Nanobody side chains against a Bacteroidales UPF0102 protein

An arginine on one of the target's helices stood out at this site, a long, positively charged side chain beside a tyrosine and a leucine. Next to that helix lay strands bearing glutamates and aromatic residues. The target was UPF0102 protein SAMN06298214_1914 from Bacteroidales, possibly just one domain of it, and the binder was a 118-residue nanobody. Every structure and binding effect described here came from computation, with nothing measured.

Target sequence: MRTDRATVGRKGEEEASSYLARLGHRILARNWRNGHLELDIITLLGNELHIVEVKSRVAPVMAEPEQNVRRDKQRRMVAAANAFLRSADRKGLPADLEIIFDVMSVVFFGTGADFEIEYYPNAFIPLYA

Starting nanobody: QVQLVESGGGLVQPGGSLRLSCVDSRSTISRAVSNWYRQAPGKERELVAALYPNGDTRYADSVKGRFTISRDNAKNTVYLQMRDLKPEDTAVYYCNLVSPRSSSDDPWGQGTQVTVSS

Predicted complex (target, then binder):
């Protein structure tokens, strides 16, 4: 199956979101935007706010999906997380939130619905000021 | 039909210990997230412990330091070691596997009762 990048990305985010819900996460937002800032999936698990970056690929994958997030992307994710925390969407969430940055790899096989996930919770800890 | 079988529950005095077992008859645990949930009468089911494929664990705050989740892939078994049990730990305990593949097969056990006398 030849699928454009937008379709693969959308399917990957759908499967990632479903997986997180099955793990007990409450999905707060998908494709959250503030100007140029984007977050793929935002969830709540207890008092943890998870900012999840989804990497969608179609097999064959020549190397293991990289769990690292480039520094410039990390900065944008932190900026977007801060914007979320200042938004109305923050209301009703626990007062003592821990902000966790995750990576999720979704690899699709063959023509369709078959996929495999690799989930990297707490994939990076932002050290920026 | 029944893929997961919990055992090891029972009646125990406060401060006691129990080890719960969950046997996966289809041998799928090695790549799944293994979970223990519990449900007390009149309460919602809550996540007690999770064991990720990479070995990471998560615990509910109420059981941290007292409960340990583990698995033995050769025996297709997930364990919950419970120490220093308290009356509020009284519940039916369920194991659950969350597959990293298609979402259609996240099996649940039928549960095992744990009762801590007060």
């Amino acid at each position: 199956m030849r699928t454009d990048r937008a379709t693969v990305g959308r399917k990957g985010e759908e499967e990632a979101s479903s997986y997180l819900a099955r793990l007990g996460h409450r999905i707060l937002a998908r494709n959250w935007r503030n100007g140029h800032l984007e977050l793929d999936i935002i969830t709540l698990l207890g008092n943890e706010l998870h900012i999840v970056e989804v990497k969608s690929r179609v097999a064959p994958v020549m190397a293991e999906p990289e769990q690292n997030v480039r520094r410039d992307k990390q900065r944008r994710m932190v900026a977007a997380a801060n914007a979320f925390l200042r938004s109305a969407d923050r209301k009703g969430l626990p007062a003592d939130l821990e902000i966790i940055f995750d990576v999720m790899s979704v690899v699709f096989f063959g023509t369709g619905a078959d996929f495999e996930i690799e989930y990297y919770p707490n994939a990076f800890i932002p050290l920026y000021a | 039909q029944v893929q997961l079988v919990e055992s090891g529950g029972g009646l125990v005095q406060p401060g006691g210990s129990l080890r719960l077992s969950c046997v996966d008859s289809r041998s799928t645990i090695s790549r799944a997230v293994s979970n223990w949930y519990r449900q007390a009468p009149g309460k919602e089911r809550e996540l007690v412990a999770a064991l990720y494929p990479n070995g990471d664990t998560r615990y509910a705050d109420s059981v941290k330091g007292r409960f340990t989740i583990s698995r033995d892939n050769a025996k297709n078994t997930v364990y919950l070691q419970m120490r220093d049990l308290k009356p509020e730990d009284t519940a039916v305990y369920y194991c659950n596997l969350v597959s990293p593949r298609s979402s259609s097969d996240d099996p649940w056990g039928q549960g095992t009762q744990v009762t801590v006398s007060s």

Numbering runs sequentially along each chain, without an antibody scheme. In the starting model, the nanobody's CDR3 met the target's Arg22 through Val98, Ser99, Ser103 and Asp106, while Pro100 made a backbone hydrogen bond with target Ile117. All swaps were in the nanobody, and each candidate was compared with the template, meaning the best design up to then.

1. Y52W in CDR2 sharply decreased predicted affinity. Tyr52 had rested against the target's Tyr119, whereas the tryptophan version could not be placed reliably. The larger ring may not have fitted there.

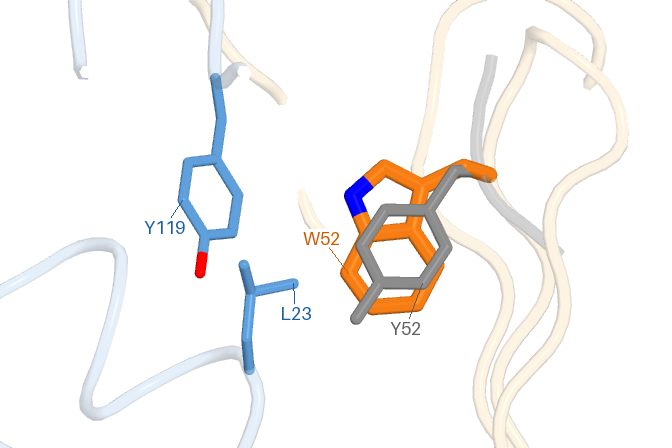
Y52W near target Leu23 and Tyr119, with the old side chain gray, the new one orange and target residues blue. Only one of the repeated predictions is pictured each time, with dashes for its possible hydrogen bonds; the text goes by what most predictions agree on, which may be fewer bonds.

2. With Y52G, R58Y, S103Y and D106S together, the candidate came out far behind in the prediction. It gave up the ring against target Tyr119, changed a neighbor of target Arg22 and removed two salt bridges, from Arg58 to target Glu48 and from Asp106 to Arg22. No dependable complex emerged, and no single swap could be blamed.

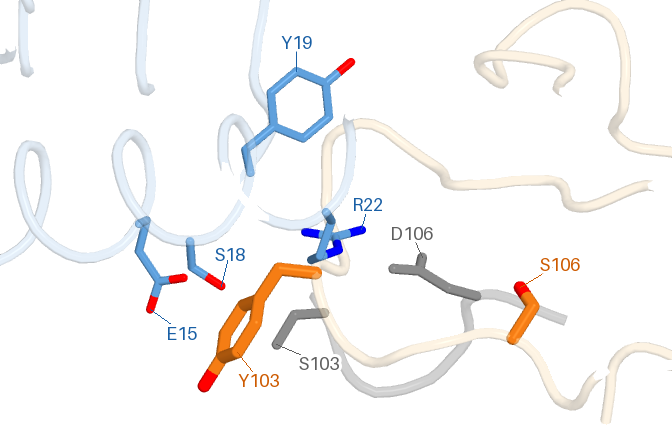
S103Y and D106S with target Glu15, Ser18, Tyr19 and Arg22.

3. R101G in CDR3 left predicted affinity about level. Arg101 had lain against the target's Glu116, and glycine only grazed Phe115 and Glu116. The long side chain apparently contributed little in this template, which stayed in place.

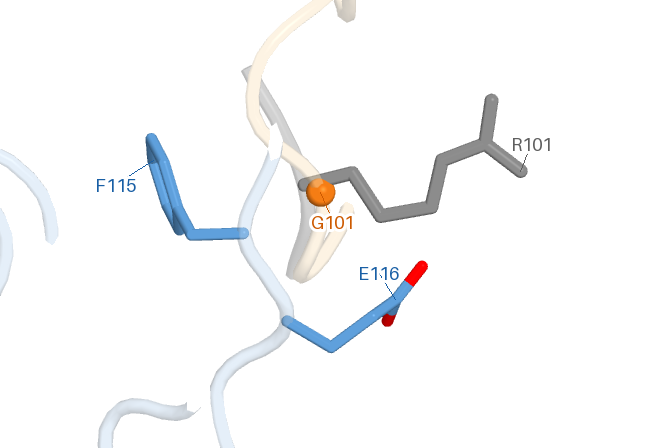
R101G beside target Phe115 and Glu116.

4. D106E, also in CDR3, was expected to reduce affinity greatly. Asp106 had formed a salt bridge with target Arg22, and the glutamate version had no trustworthy binding mode. Since the charge was preserved, the reach of the acid probably mattered.

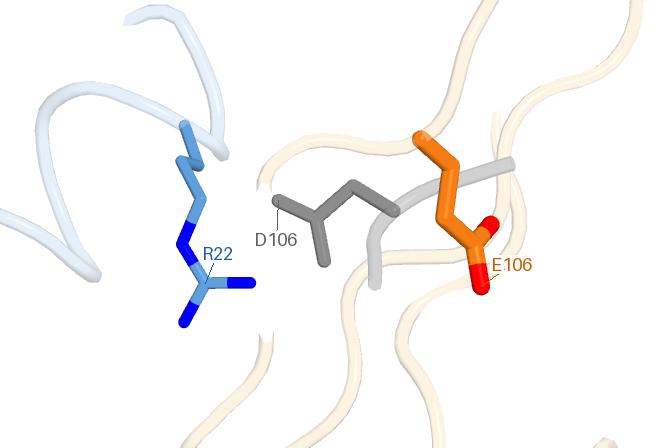
D106E next to target Arg22.

5. Pairing V33I in CDR1 with Y52M put the candidate far behind in the prediction. Val33 had touched target Leu23, and Tyr52 had touched target Tyr119. Extra bulk at the first position or a flexible chain replacing the ring could explain the drop, but the new arrangement was too uncertain to tell.

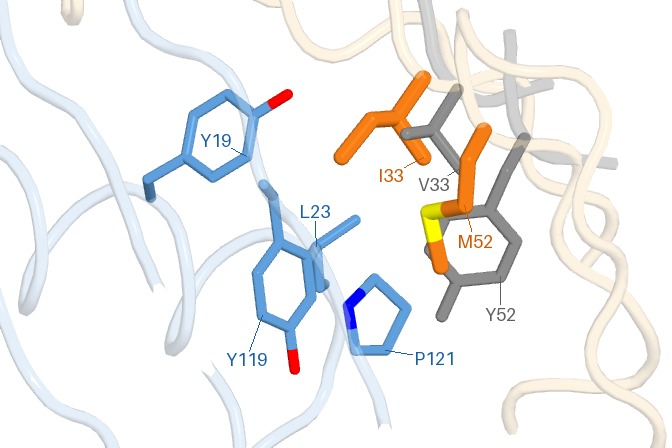
Y52M and V33I among target Tyr19, Leu23, Tyr119 and Pro121.

6. Predicted affinity fell steeply with Y52R, P100A, S102M and S103Y, and the complex was poorly defined. These swaps removed the CDR2 ring again and altered CDR3 where it met the target's Ile117, Phe115 and Arg22, so their effects could not be separated.

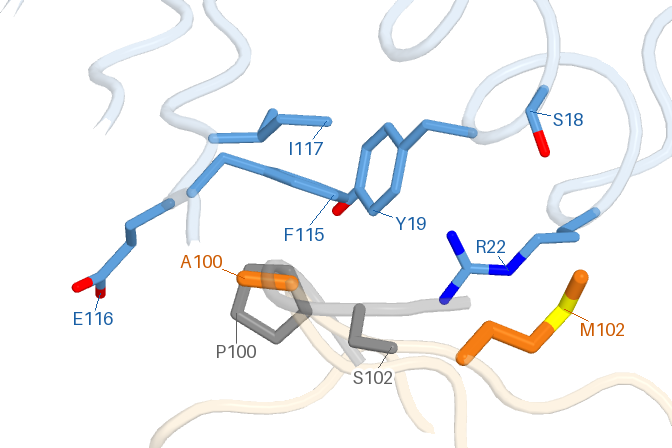
S102M and P100A with target Ser18, Tyr19, Arg22 and Phe115 through Ile117.

7. The CDR3 pair P100L and S103G was expected to reduce affinity severely. Pro100 had bonded to the backbone of target Ile117, and Ser103 had leaned on target Arg22. Leucine might have crowded the strand, or glycine loosened the loop, though no reliable model was available to show either.

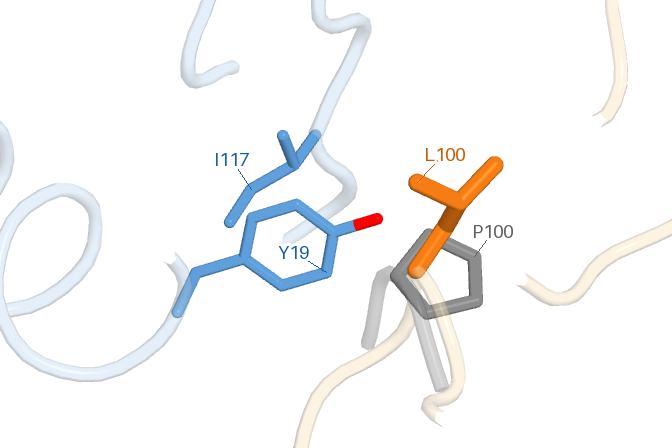
P100L near target Tyr19 and Ile117.

8. Y52F, R58S, S99R and S103A came out far behind in the prediction, without a convincing placement. The set removed Tyr52's hydroxyl and the salt bridge to target Glu48. It also put an arginine where Ser99 had bonded through its backbone to target Arg22, possibly bringing like charges together.

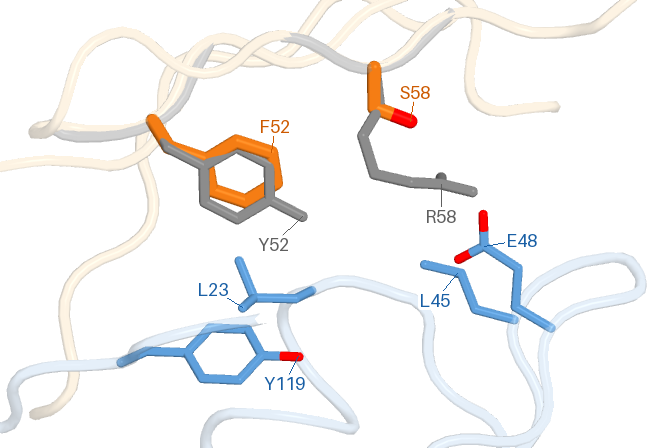
Y52F and R58S with target Leu23, Leu45, Glu48 and Tyr119.

9. For R58N, V98S, S99Y and S103E, predicted affinity decreased heavily and the binding mode was unresolved. Val98 had nestled among the target's Tyr19, Arg22 and Leu23, a patch that a small polar serine would probably fill poorly. The missing bridge to target Glu48 and the other two swaps may also have contributed.

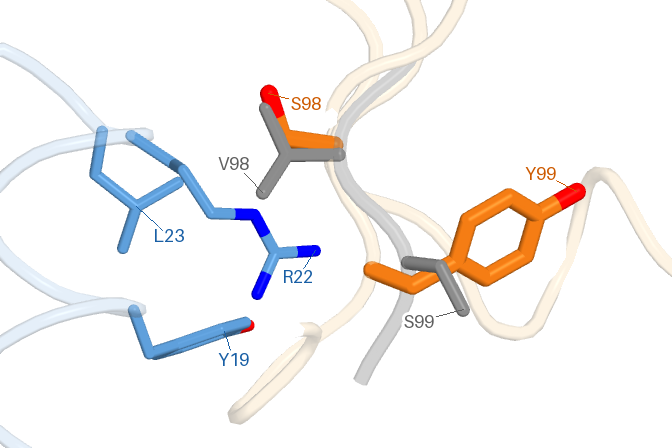
V98S and S99Y facing target Tyr19, Arg22 and Leu23.

10. R31K in CDR1 increased predicted affinity. Lysine kept the salt bridge that arginine had made with target Glu116, while the nanobody's Ser102 gained a hydrogen bond to the backbone of target Phe115. The benefit may therefore have come indirectly, from CDR3 settling against that strand. This became the template.

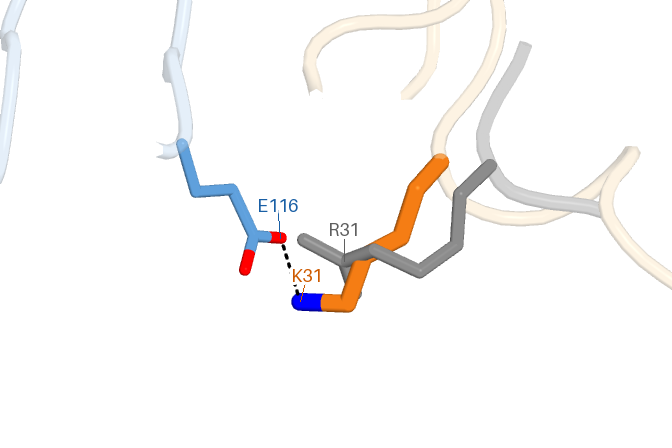
R31K beside target Glu116.

11. P100T with S102L was expected to reduce affinity markedly, and the candidate found no well-supported position. In the template, Pro100 had held target Ile117, while Ser102 touched target Asp114 and bonded to Phe115 through both backbone and side chain. Leucine has no hydroxyl to offer, a plausible cost, although the threonine could also have hurt.

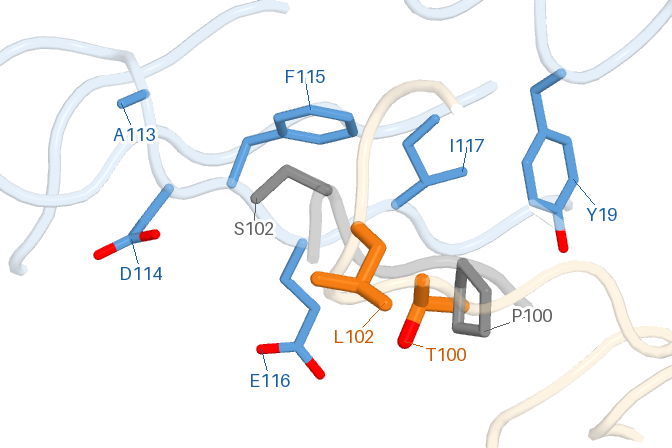
P100T and S102L along target Ala113 through Ile117, with Tyr19.

12. A32Y in CDR1 and N54H in CDR2 came out ahead in the prediction. Position 32 had no lasting target contact before or after. Asn54 had only brushed target Pro121, whereas His54 lay against Tyr120, a pairing of rings that may explain the gain. Both swaps were carried forward, although CDR3 lost contacts with the target: Pro100's packing on Ile117, Arg101's salt bridge to Glu116 and Ser102's packing on Asp114.

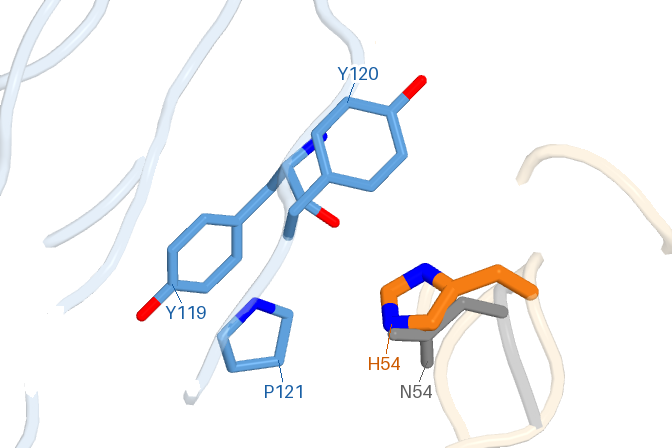
N54H near target Tyr119, Tyr120 and Pro121.

13. Predicted affinity increased with V33R and S103W. Arg33 kept valine's contact with target Leu23 and added a hydrogen bond to its backbone. Ser103 had by now hardly reached target Arg22, but tryptophan spread its broad ring over target Phe109 and Asp114. Pro100's packing and Arg101's bridge returned, and Ser102 gained a hydrogen bond to Asp114, while Lys31 lost its bridge to Glu116. Both swaps entered the template.

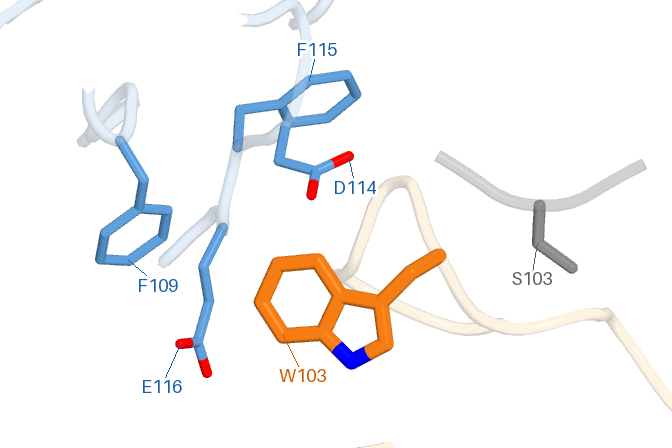
S103W with target Phe109, Asp114, Phe115 and Glu116.

14. Y52R, R58I, V98I and P100A left the candidate far behind in the prediction. They changed contacts across the site, at the target's Tyr119, Leu45 and Glu48, its helix and its Ile117. With no credible complex to inspect, the cause remained open.

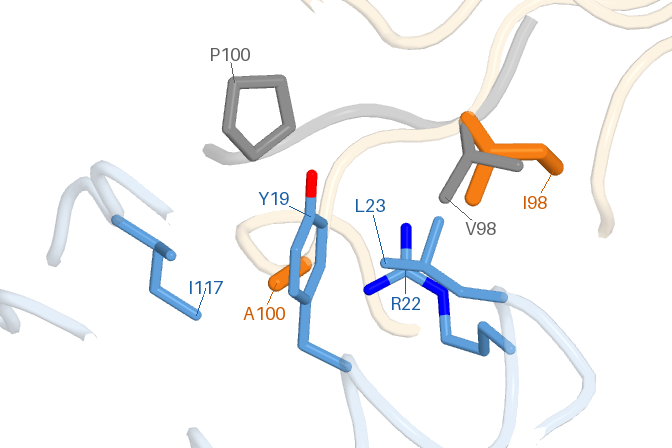
P100A and V98I with target Tyr19, Arg22, Leu23 and Ile117.

15. R58Y alone, in CDR2, caused a large decrease in predicted affinity. Arg58 had lain along target Leu45 and paired with Glu48, and the tyrosine version could not be positioned with confidence. This suggested that Glu48 needed a polar partner that Tyr58 by itself did not supply.

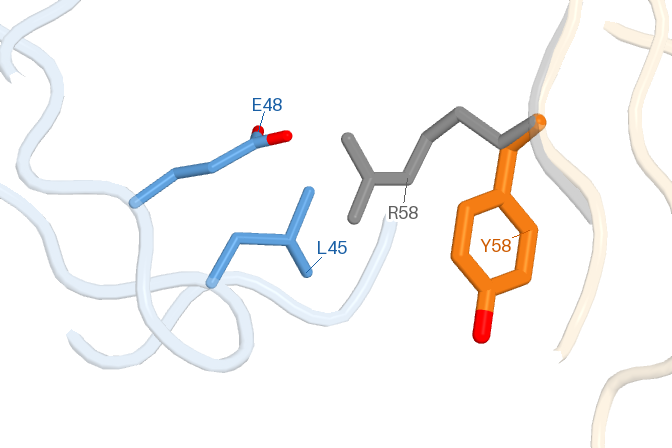
R58Y beside target Leu45 and Glu48.

16. The reversion R33V came out roughly even in the prediction, and the template kept Arg33. Valine still touched target Leu23 without the backbone hydrogen bond, and Lys31 regained its bridge to target Glu116. This pointed to Trp103 as the likelier source of candidate 13's gain.

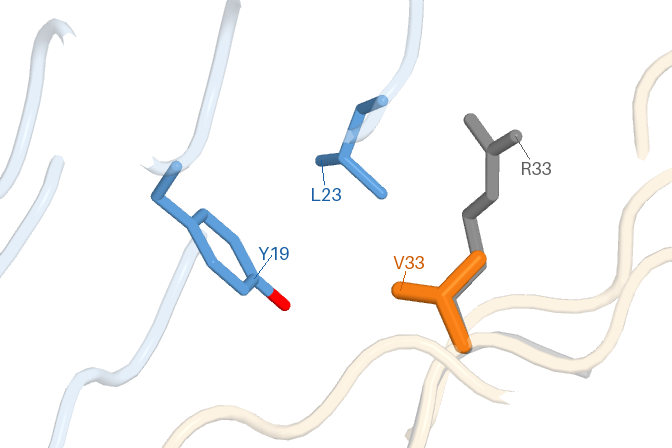
R33V near target Tyr19 and Leu23.

17. Combining R33V, D56Y, R58Y and P100G was expected to enhance affinity. Asp56 had scarcely met target Pro121, but Tyr56 hydrogen-bonded to the target's Glu48 and rested on His50, Pro121 and Asn122. Tyr58 traded the salt bridge for packing against target Leu45, Gly46 and Glu48. Val33 stayed on target Leu23, Gly100 kept the backbone bond to target Ile117 without proline's packing, and Asp106 drew closer to target Arg22. Tyr56 may have taken over as Glu48's partner, which would explain why R58Y was tolerated here, but no candidate tested it alone. All four swaps were carried forward.

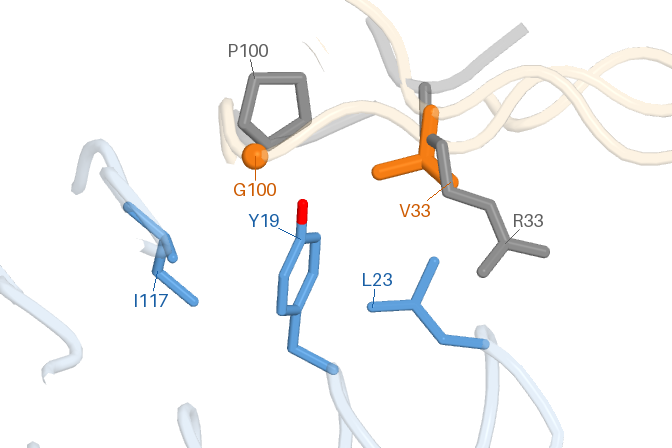
P100G and R33V with target Tyr19, Leu23 and Ile117.

18. With G100L and D106Q, predicted affinity decreased sharply and the nanobody sat differently. Gly100's backbone bond to target Ile117 disappeared, and Leu100 instead bonded to the target's Ser105 and lay against Glu118 and Tyr120. Neutral Gln106 kept no stable target contact, where aspartate had paired with Arg22. Losing both anchors probably let the binder shift.

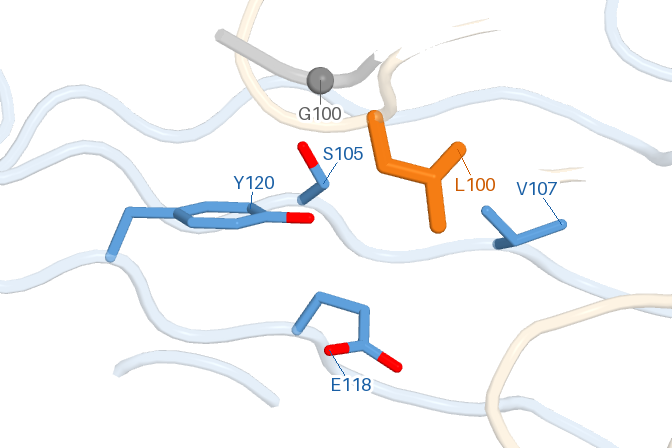
G100L with target Ser105, Val107, Glu118 and Tyr120.

The best design overall was candidate 17, which came out far ahead of the start in the prediction and had a confidently modelled interface. It carried R31K, A32Y, N54H, D56Y, R58Y, P100G and S103W.

Final nanobody: QVQLVESGGGLVQPGGSLRLSCVDSRSTISKYVSNWYRQAPGKERELVAALYPHGYTYYADSVKGRFTISRDNAKNTVYLQMRDLKPEDTAVYYCNLVSGRSWSDDPWGQGTQVTVSS

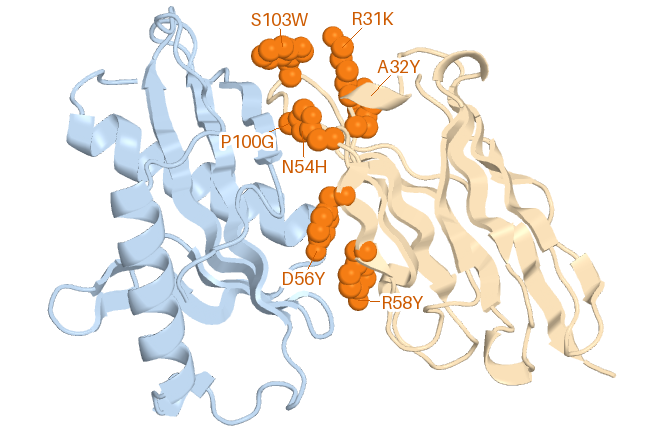
The final complex, with the target pale blue, the nanobody pale orange and side chains that differ from the start as orange spheres.

At the target's helix, the predictions favored Asp106 opposite Arg22, with compact hydrophobic Val98 against Tyr19, Arg22 and Leu23. At position 33, valine and arginine served about equally. Along the target's Phe115 to Ile117 strand, they favored backbone pairing through glycine or proline at 100 and serine at 102, with Trp103 covering target Phe109. In CDR2 they favored rings: Tyr52 on target Tyr119, His54 on Tyr120, and Tyr56 with Tyr58 around Glu48.

The predictions argued against lengthening Asp106, putting tryptophan at 52, or removing Arg58 without giving target Glu48 another polar partner. Every other replacement of Tyr52, and every alanine, threonine or leucine at 100, also fell far behind, though always alongside other swaps. One feature left untested was the nanobody's framework Asp61, which sat near the like charge of target Asp96.